User: What surface does this 64-residue minibinder cover on its target, a DAC domain-containing protein from Gammaproteobacteria?

Target: MTPPERLRNLLLKVRDSLPNEEFCGVGVVVSRDIQLLPIASLCTDASLPAQQDLVEQIAECSLRSRSCHDGFQILSDKWQLIQRNQYFAPFPPADFRELIGSVNVGSRHMAARFGSLIESVVCTGLLSERDGVIVFEGGQPLD

Starting binder: MSKKEKKKKREEQNEEIAEFVHGQMSIIIYLIQRTKDKKLKKKLRKLLRAFADFLDDFLEEVSQ

The two are predicted to dock like this:
Amino acid sequence: MTPPERLRNLLLKVRDSLPNEEFCGVGVVVSRDIQLLPIASLCTDASLPAQQDLVEQIAECSLRSRSCHDGFQILSDKWQLIQRNQYFAPFPPADFRELIGSVNVGSRHMAARFGSLIESVVCTGLLSERDGVIVFEGGQPLD
Amino acid sequence: MSKKEKKKKREEQNEEIAEFVHGQMSIIIYLIQRTKDKKLKKKLRKLLRAFADFLDDFLEEVSQ
């Protein structure tokens, strides 16, 4: 199973574990090196959830009722949650307009797609009510 | 200027605005990561939130 396929499966499980009224969207970055990522916490308390199961950890970080529920969850290449709820803003690539096509997508969609171009990033993914699960590798969506 | 040319120019302007705002957010994050002064970090985080809110609103508005 490729990393992008594994991320898609992970996000589908997270979707199944989230109550509709709590659903606020989920972003995930899988990275080999967190020090190279353009991330910043917008949460006062960024303590990782105590749950042992990764699906449960990501779901806990994504509950609308929590004060810290926005942004991207950062996973290592060993699929462990290493930072939670990070605002993630990759530099726009040189071919921004070719990749975007139009501005019909939200800011998290841009961040995920552009973020998957970062050397240390293995893949990125989104779970949203509007678009379901979308995963990117090398700037391209998984089929 | 034809209707087709006006539409293309507006789409190019919208893409340019989105690219600019996204780029500014990246720079703000870079500054947050390099800044040790907690007071300045807090101000930069507020600025980041403002740009993020603008980008979200802008992208939603132009997608209509």

Advisor: Its two helices cover the target's loops at L37–L42 and Y87–P93, plus the partly helical stretch F96–F114. All structures and binding outcomes here are predictions, with no measurements behind them.

User: Binder E19 rests against target P92 and F96. True or false: the swap E19→D strengthens binding.

Advisor: False; predicted binding weakens. This candidate cannot be placed reliably, so contacts offer no explanation.

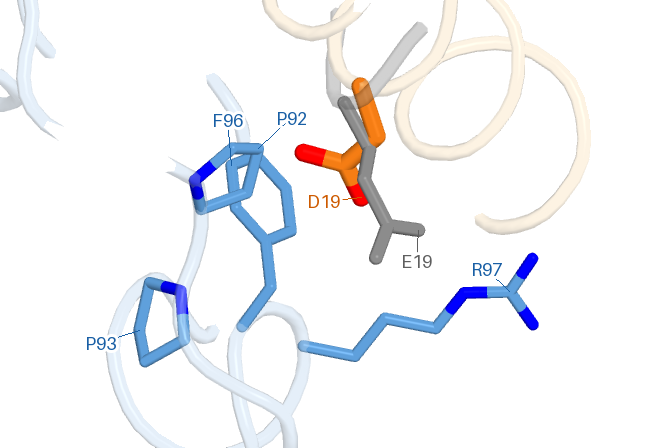
E19→D overlaid on the earlier pose, with the old side chain gray, the new orange, and target P92, P93, F96 and R97 blue. These views use one predicted model apiece and draw its polar contacts as dashes; the discussion ignores those that don't recur across predictions.

User: Binder S26 touches target F91 and hydrogen-bonds to the A89 and F91 backbone. Is S26→V with E19→Y an improvement?

Advisor: No, a predicted regression. The placement is uncertain, and neither swap can be blamed alone.

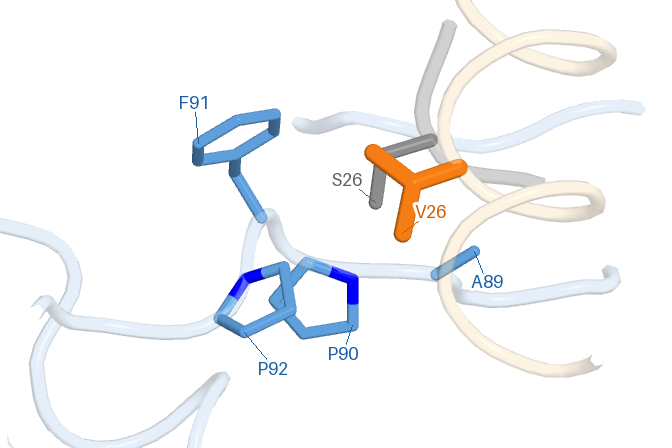
S26→V beside target A89, P90, F91 and P92.

User: Binder I29 lies against target P38, I39, A40, Y87 and A89. How does I29→V change affinity?

Advisor: It is predicted to rise, making this the current lead. Valine keeps those neighbors except Y87; a smaller branched residue may settle more easily against these loops.

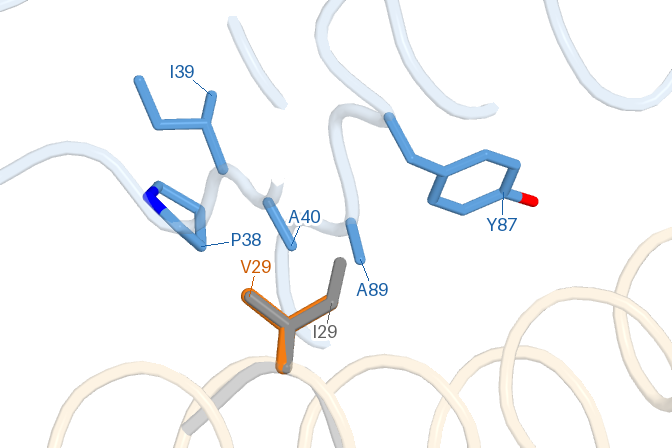
I29→V among target P38, I39, A40, Y87 and A89.

User: Binder G23 only grazes target F91 and P92. True or false: G23→N strengthens binding.

Advisor: False; modelled binding weakens. Asparagine meets target P92, and binder I27 reaches target F91, but the added side chain may crowd the loop.

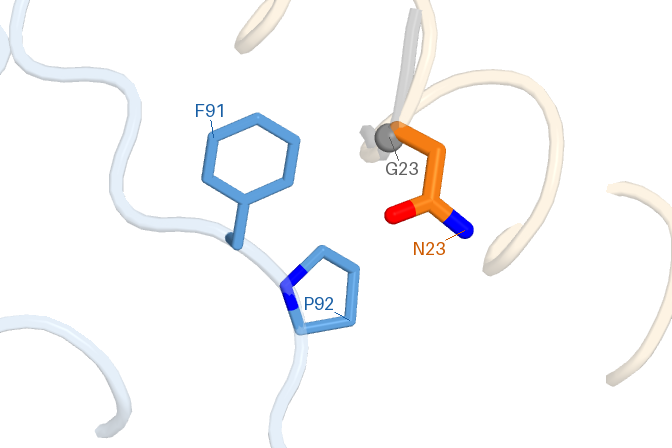
G23→N near target F91 and P92.

User: Binder H22 touches target P92, F96 and M110, while S26 bonds to the target's A89–F91 backbone. Does H22→W with S26→W improve things?

Advisor: No; predicted binding is about the same, so neither is kept. W22 spreads across more surface and hydrogen-bonds to target P90's backbone, while W26 loses serine's bonds. Gain and loss may cancel.

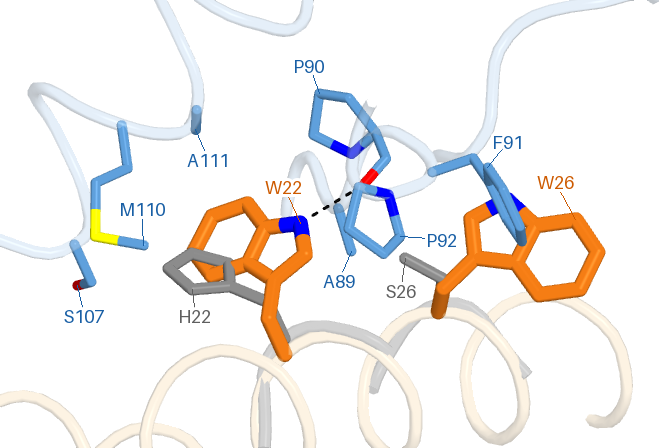
H22→W and S26→W against target A89–P92, S107, M110 and A111.

User: Binder I32 contacts target A40. What does I32→M do to affinity?

Advisor: It lowers it, by prediction. Methionine still meets A40, so it may add flexibility without adding grip.

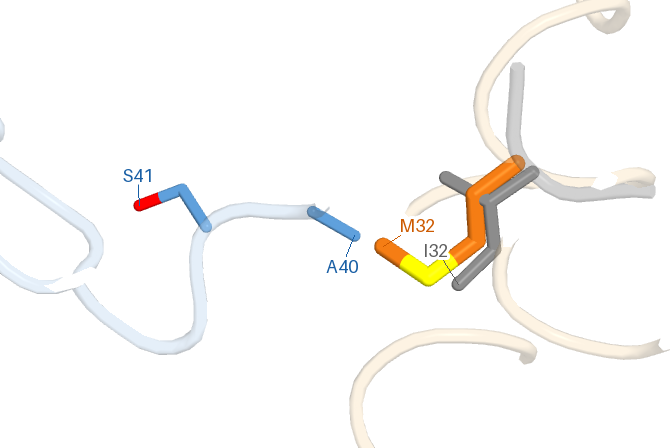
I32→M beside target A40 and S41.

User: Binder M25 now just brushes target Y87 and A89. True or false: M25→E strengthens binding.

Advisor: True, predicted binding improves, and the swap joins the current lead. Glutamate lies against Y87 and hydrogen-bonds to it, plausibly because a carboxylate suits the tyrosine hydroxyl.

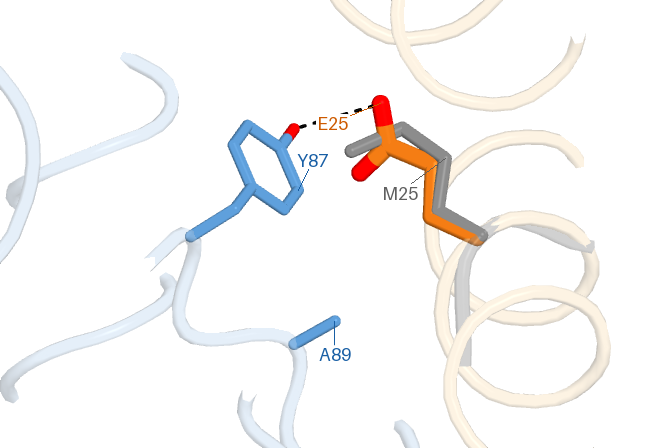
M25→E beside target Y87 and A89.

User: Binder K8 and E12 have no lasting target contact. Is K8→E with E12→D an improvement?

Advisor: Yes, a predicted improvement, and both carry forward. D12 forms a salt bridge with target R97, while E8 stays unengaged. The bridge is the likelier cause, though no candidate separates the swaps.

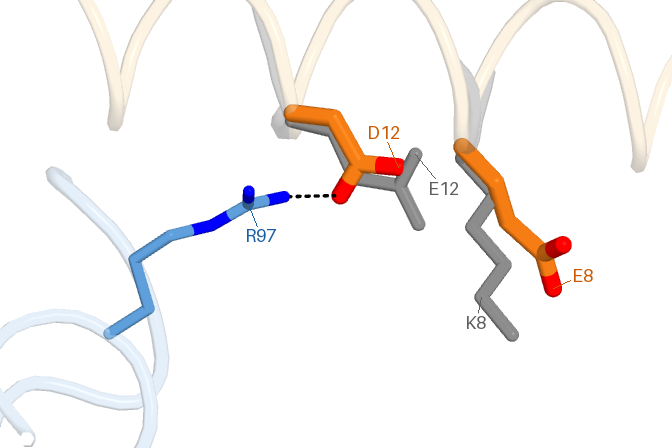
E12→D and K8→E with target R97.

User: Binder E19 still meets target P92 and F96, and S26 the target's A89 and F91 backbone. How does E19→F with S26→R change affinity?

Advisor: Predicted affinity falls sharply. No dependable bound arrangement emerges; bulk near the loop may be responsible, but either swap could be at fault.

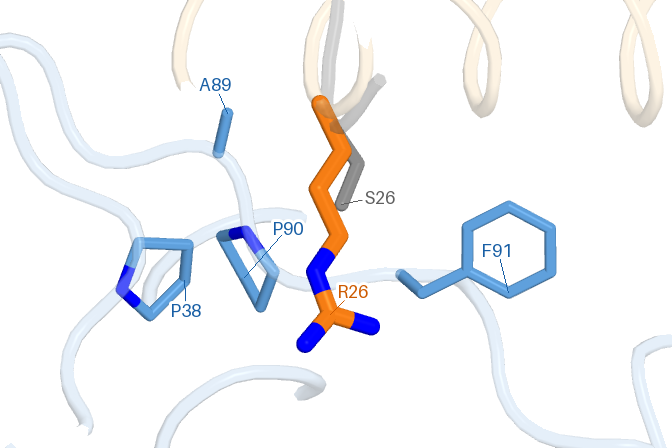
S26→R near target P38, A89, P90 and F91.

User: True or false: E19→D, shortening that same neighbor of target P92 and F96, strengthens the current lead's binding.

Advisor: False; computed binding is far weaker. Aspartate keeps P92 but loses F96, as binder H22 also loses F96. Glutamate's extra length probably helps cover that aromatic ring.

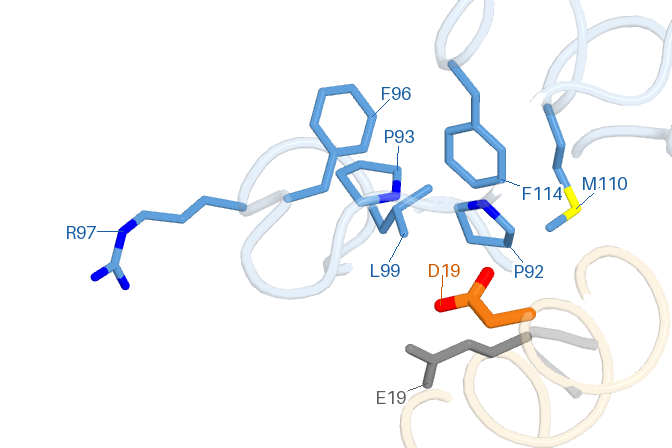
E19→D near target P92, F96, R97, M110 and F114.

User: Binder L55, on the second helix, touches target S107. Does L55→F improve binding?

Advisor: No, a large predicted regression. Phenylalanine keeps S107 and reaches target M110, which binder H22 loses. The ring may intrude on space the first helix needs.

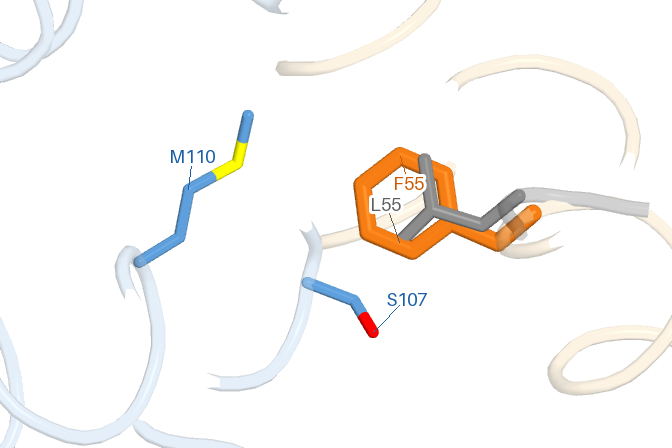
L55→F against target S107 and M110.

User: Binder R45 hydrogen-bonds to target S41's backbone. How does R45→G change affinity?

Advisor: It is expected to stay about level, and the current lead stands. Glycine loses the bond and merely skims target L42, suggesting that the bond contributes little.

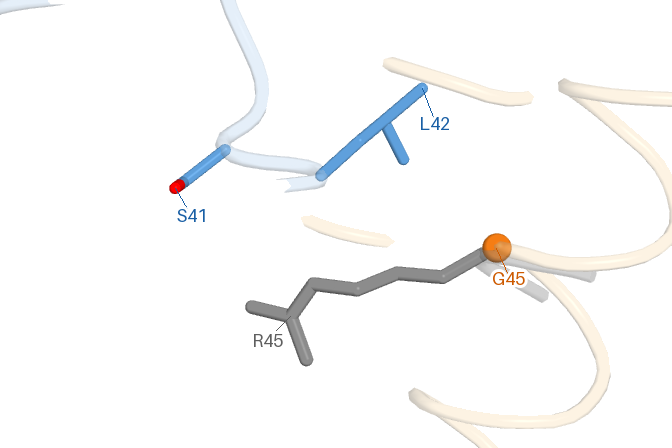
R45→G near target S41 and L42.

User: Binder I27 makes no consistent target contact. True or false: I27→M strengthens binding.

Advisor: False; predicted binding is essentially unchanged, and I27 stays. Methionine also fails to engage the target, which probably explains it.

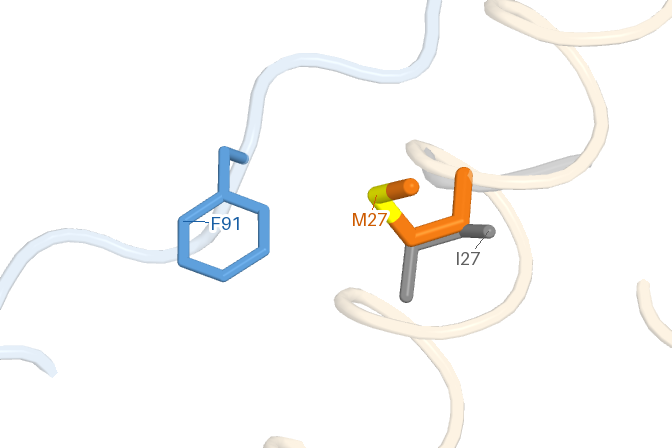
I27→M with target F91.

User: Binder E25 bonds to target Y87, and Q33 to the backbone of target L37 and I39. Is E25→R with Q33→R an improvement?

Advisor: No, a modelled regression. R25 still bonds to Y87, and R33 bonds to the backbone of target Q35 and I39. Added positive charge or the lost L37 bond might matter, but the contacts don't settle it.

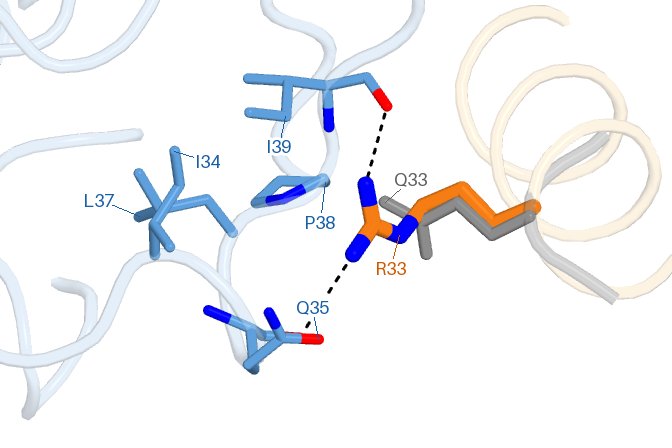
Q33→R beside target I34, Q35, L37, P38 and I39.

User: Binder S26 bonds to the target's A89 and F91 backbone, and L59 nestles against target V103, G106, S107 and M110. How does S26→A with L59→I affect affinity?

Advisor: It drops steeply in the prediction. Alanine touches F91 but has no hydroxyl for those bonds, and isoleucine, branching nearer its backbone, loses steady contact. Either loss, or both, could account for the drop.

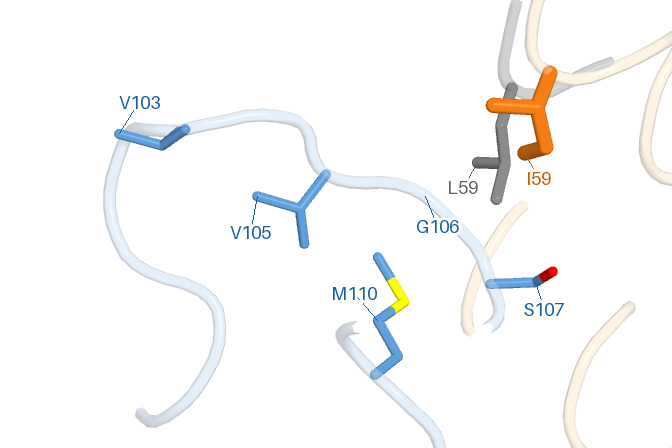
L59→I near target V103, V105, G106, S107 and M110.

User: Binder Q13 has no regular target partner, while E15 forms a salt bridge with target R97. True or false: Q13→L with E15→F strengthens binding.

Advisor: True, computed binding improves, and both enter the current lead. F15 settles against target F96, R97 and I100 through V103, while L13 stays unengaged. Burying a ring in this largely nonpolar patch probably outweighs the lost bridge, though L13 may contribute.

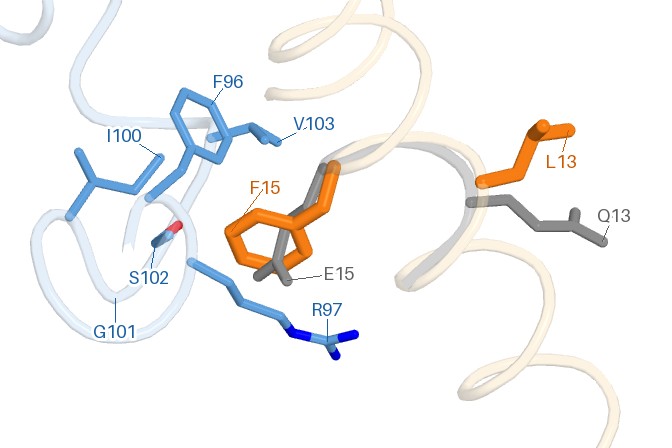
E15→F and Q13→L with target F96, R97 and I100–V103.

User: Binder Q33 hydrogen-bonds to the backbone of target L37 and I39. Does Q33→F improve binding?

Advisor: No, a large predicted regression. Phenylalanine makes no lasting contact, and its ring cannot replace the amide's hydrogen bonds, which likely explains the loss.

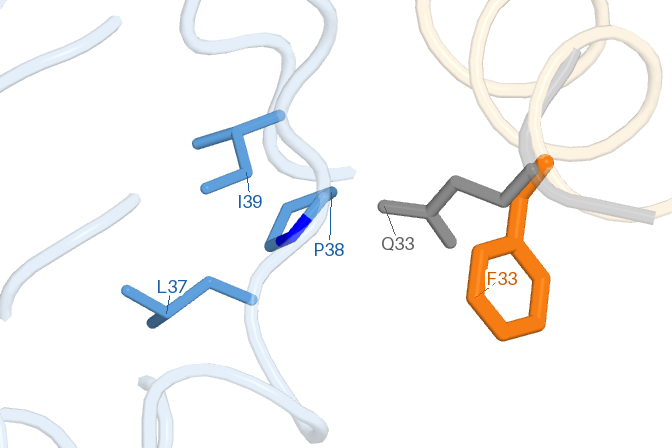
Q33→F beside target L37, P38 and I39.

User: Binder N14 touches target V103, and V62 lightly brushes target V103 and N104. How does N14→F with V62→T change affinity?

Advisor: It is predicted to fall. Both positions keep their neighbors, while binder E11 gains a salt bridge to target R97 and binder F15 loses target G101. These shifts give no clear explanation.

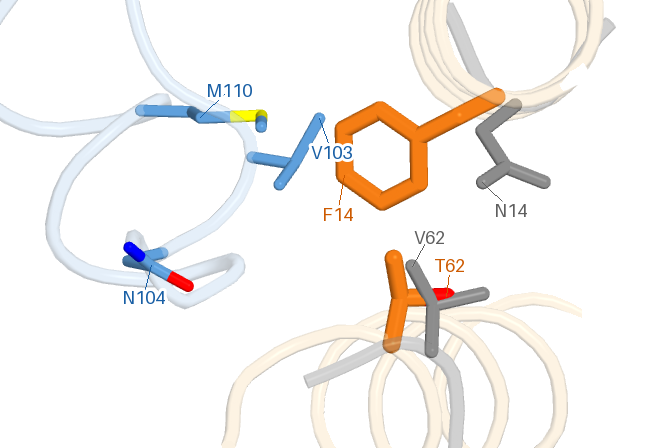
N14→F and V62→T near target V103, N104 and M110.

User: Which design comes out best overall?

Advisor: The one carrying K8→E, E12→D, Q13→L, E15→F, M25→E and I29→V. It is predicted to bind far better than the start, with a confidently modelled interface.

Final binder: MSKKEKKEKREDLNFEIAEFVHGQESIIVYLIQRTKDKKLKKKLRKLLRAFADFLDDFLEEVSQ

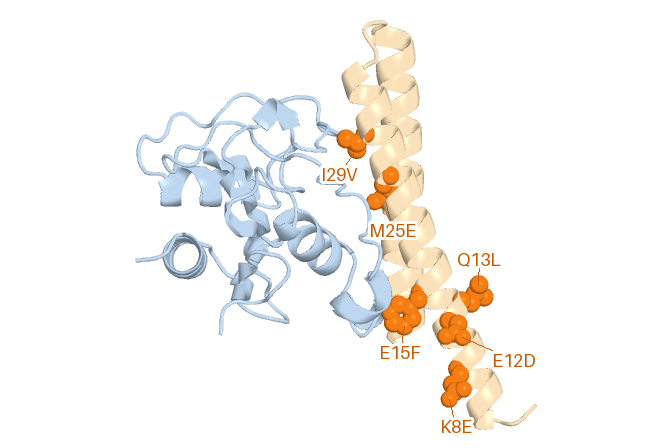
The final complex, with the target pale blue, the binder pale orange and side chains that differ from the start as orange spheres.

User: What does this target want from a binder?

Advisor: The predictions favor a first helix that combines nonpolar cover with well-placed polar groups. That means compact valine at binder position 29 against target P38–A40, glutamate at 25 for target Y87, and glutamate at 19, long enough to reach target F96. Serine at 26 and glutamine at 33 supply hydrogen bonds to the target's loop backbone. An aromatic ring at 15 by target F96 and I100, and aspartate at 12 facing target R97, also look favorable, though each comes from a paired swap.

On the second helix, the predictions favor keeping leucine at 55 and probably 59, over the target's S107 region; arginine at 45 seems dispensable. They argue against shortening 19, putting phenylalanine at 33 or 55, or replacing binder G23 with asparagine or I32 with methionine. Touching more of the target is not enough: a side chain needs the size and chemistry that its patch accepts.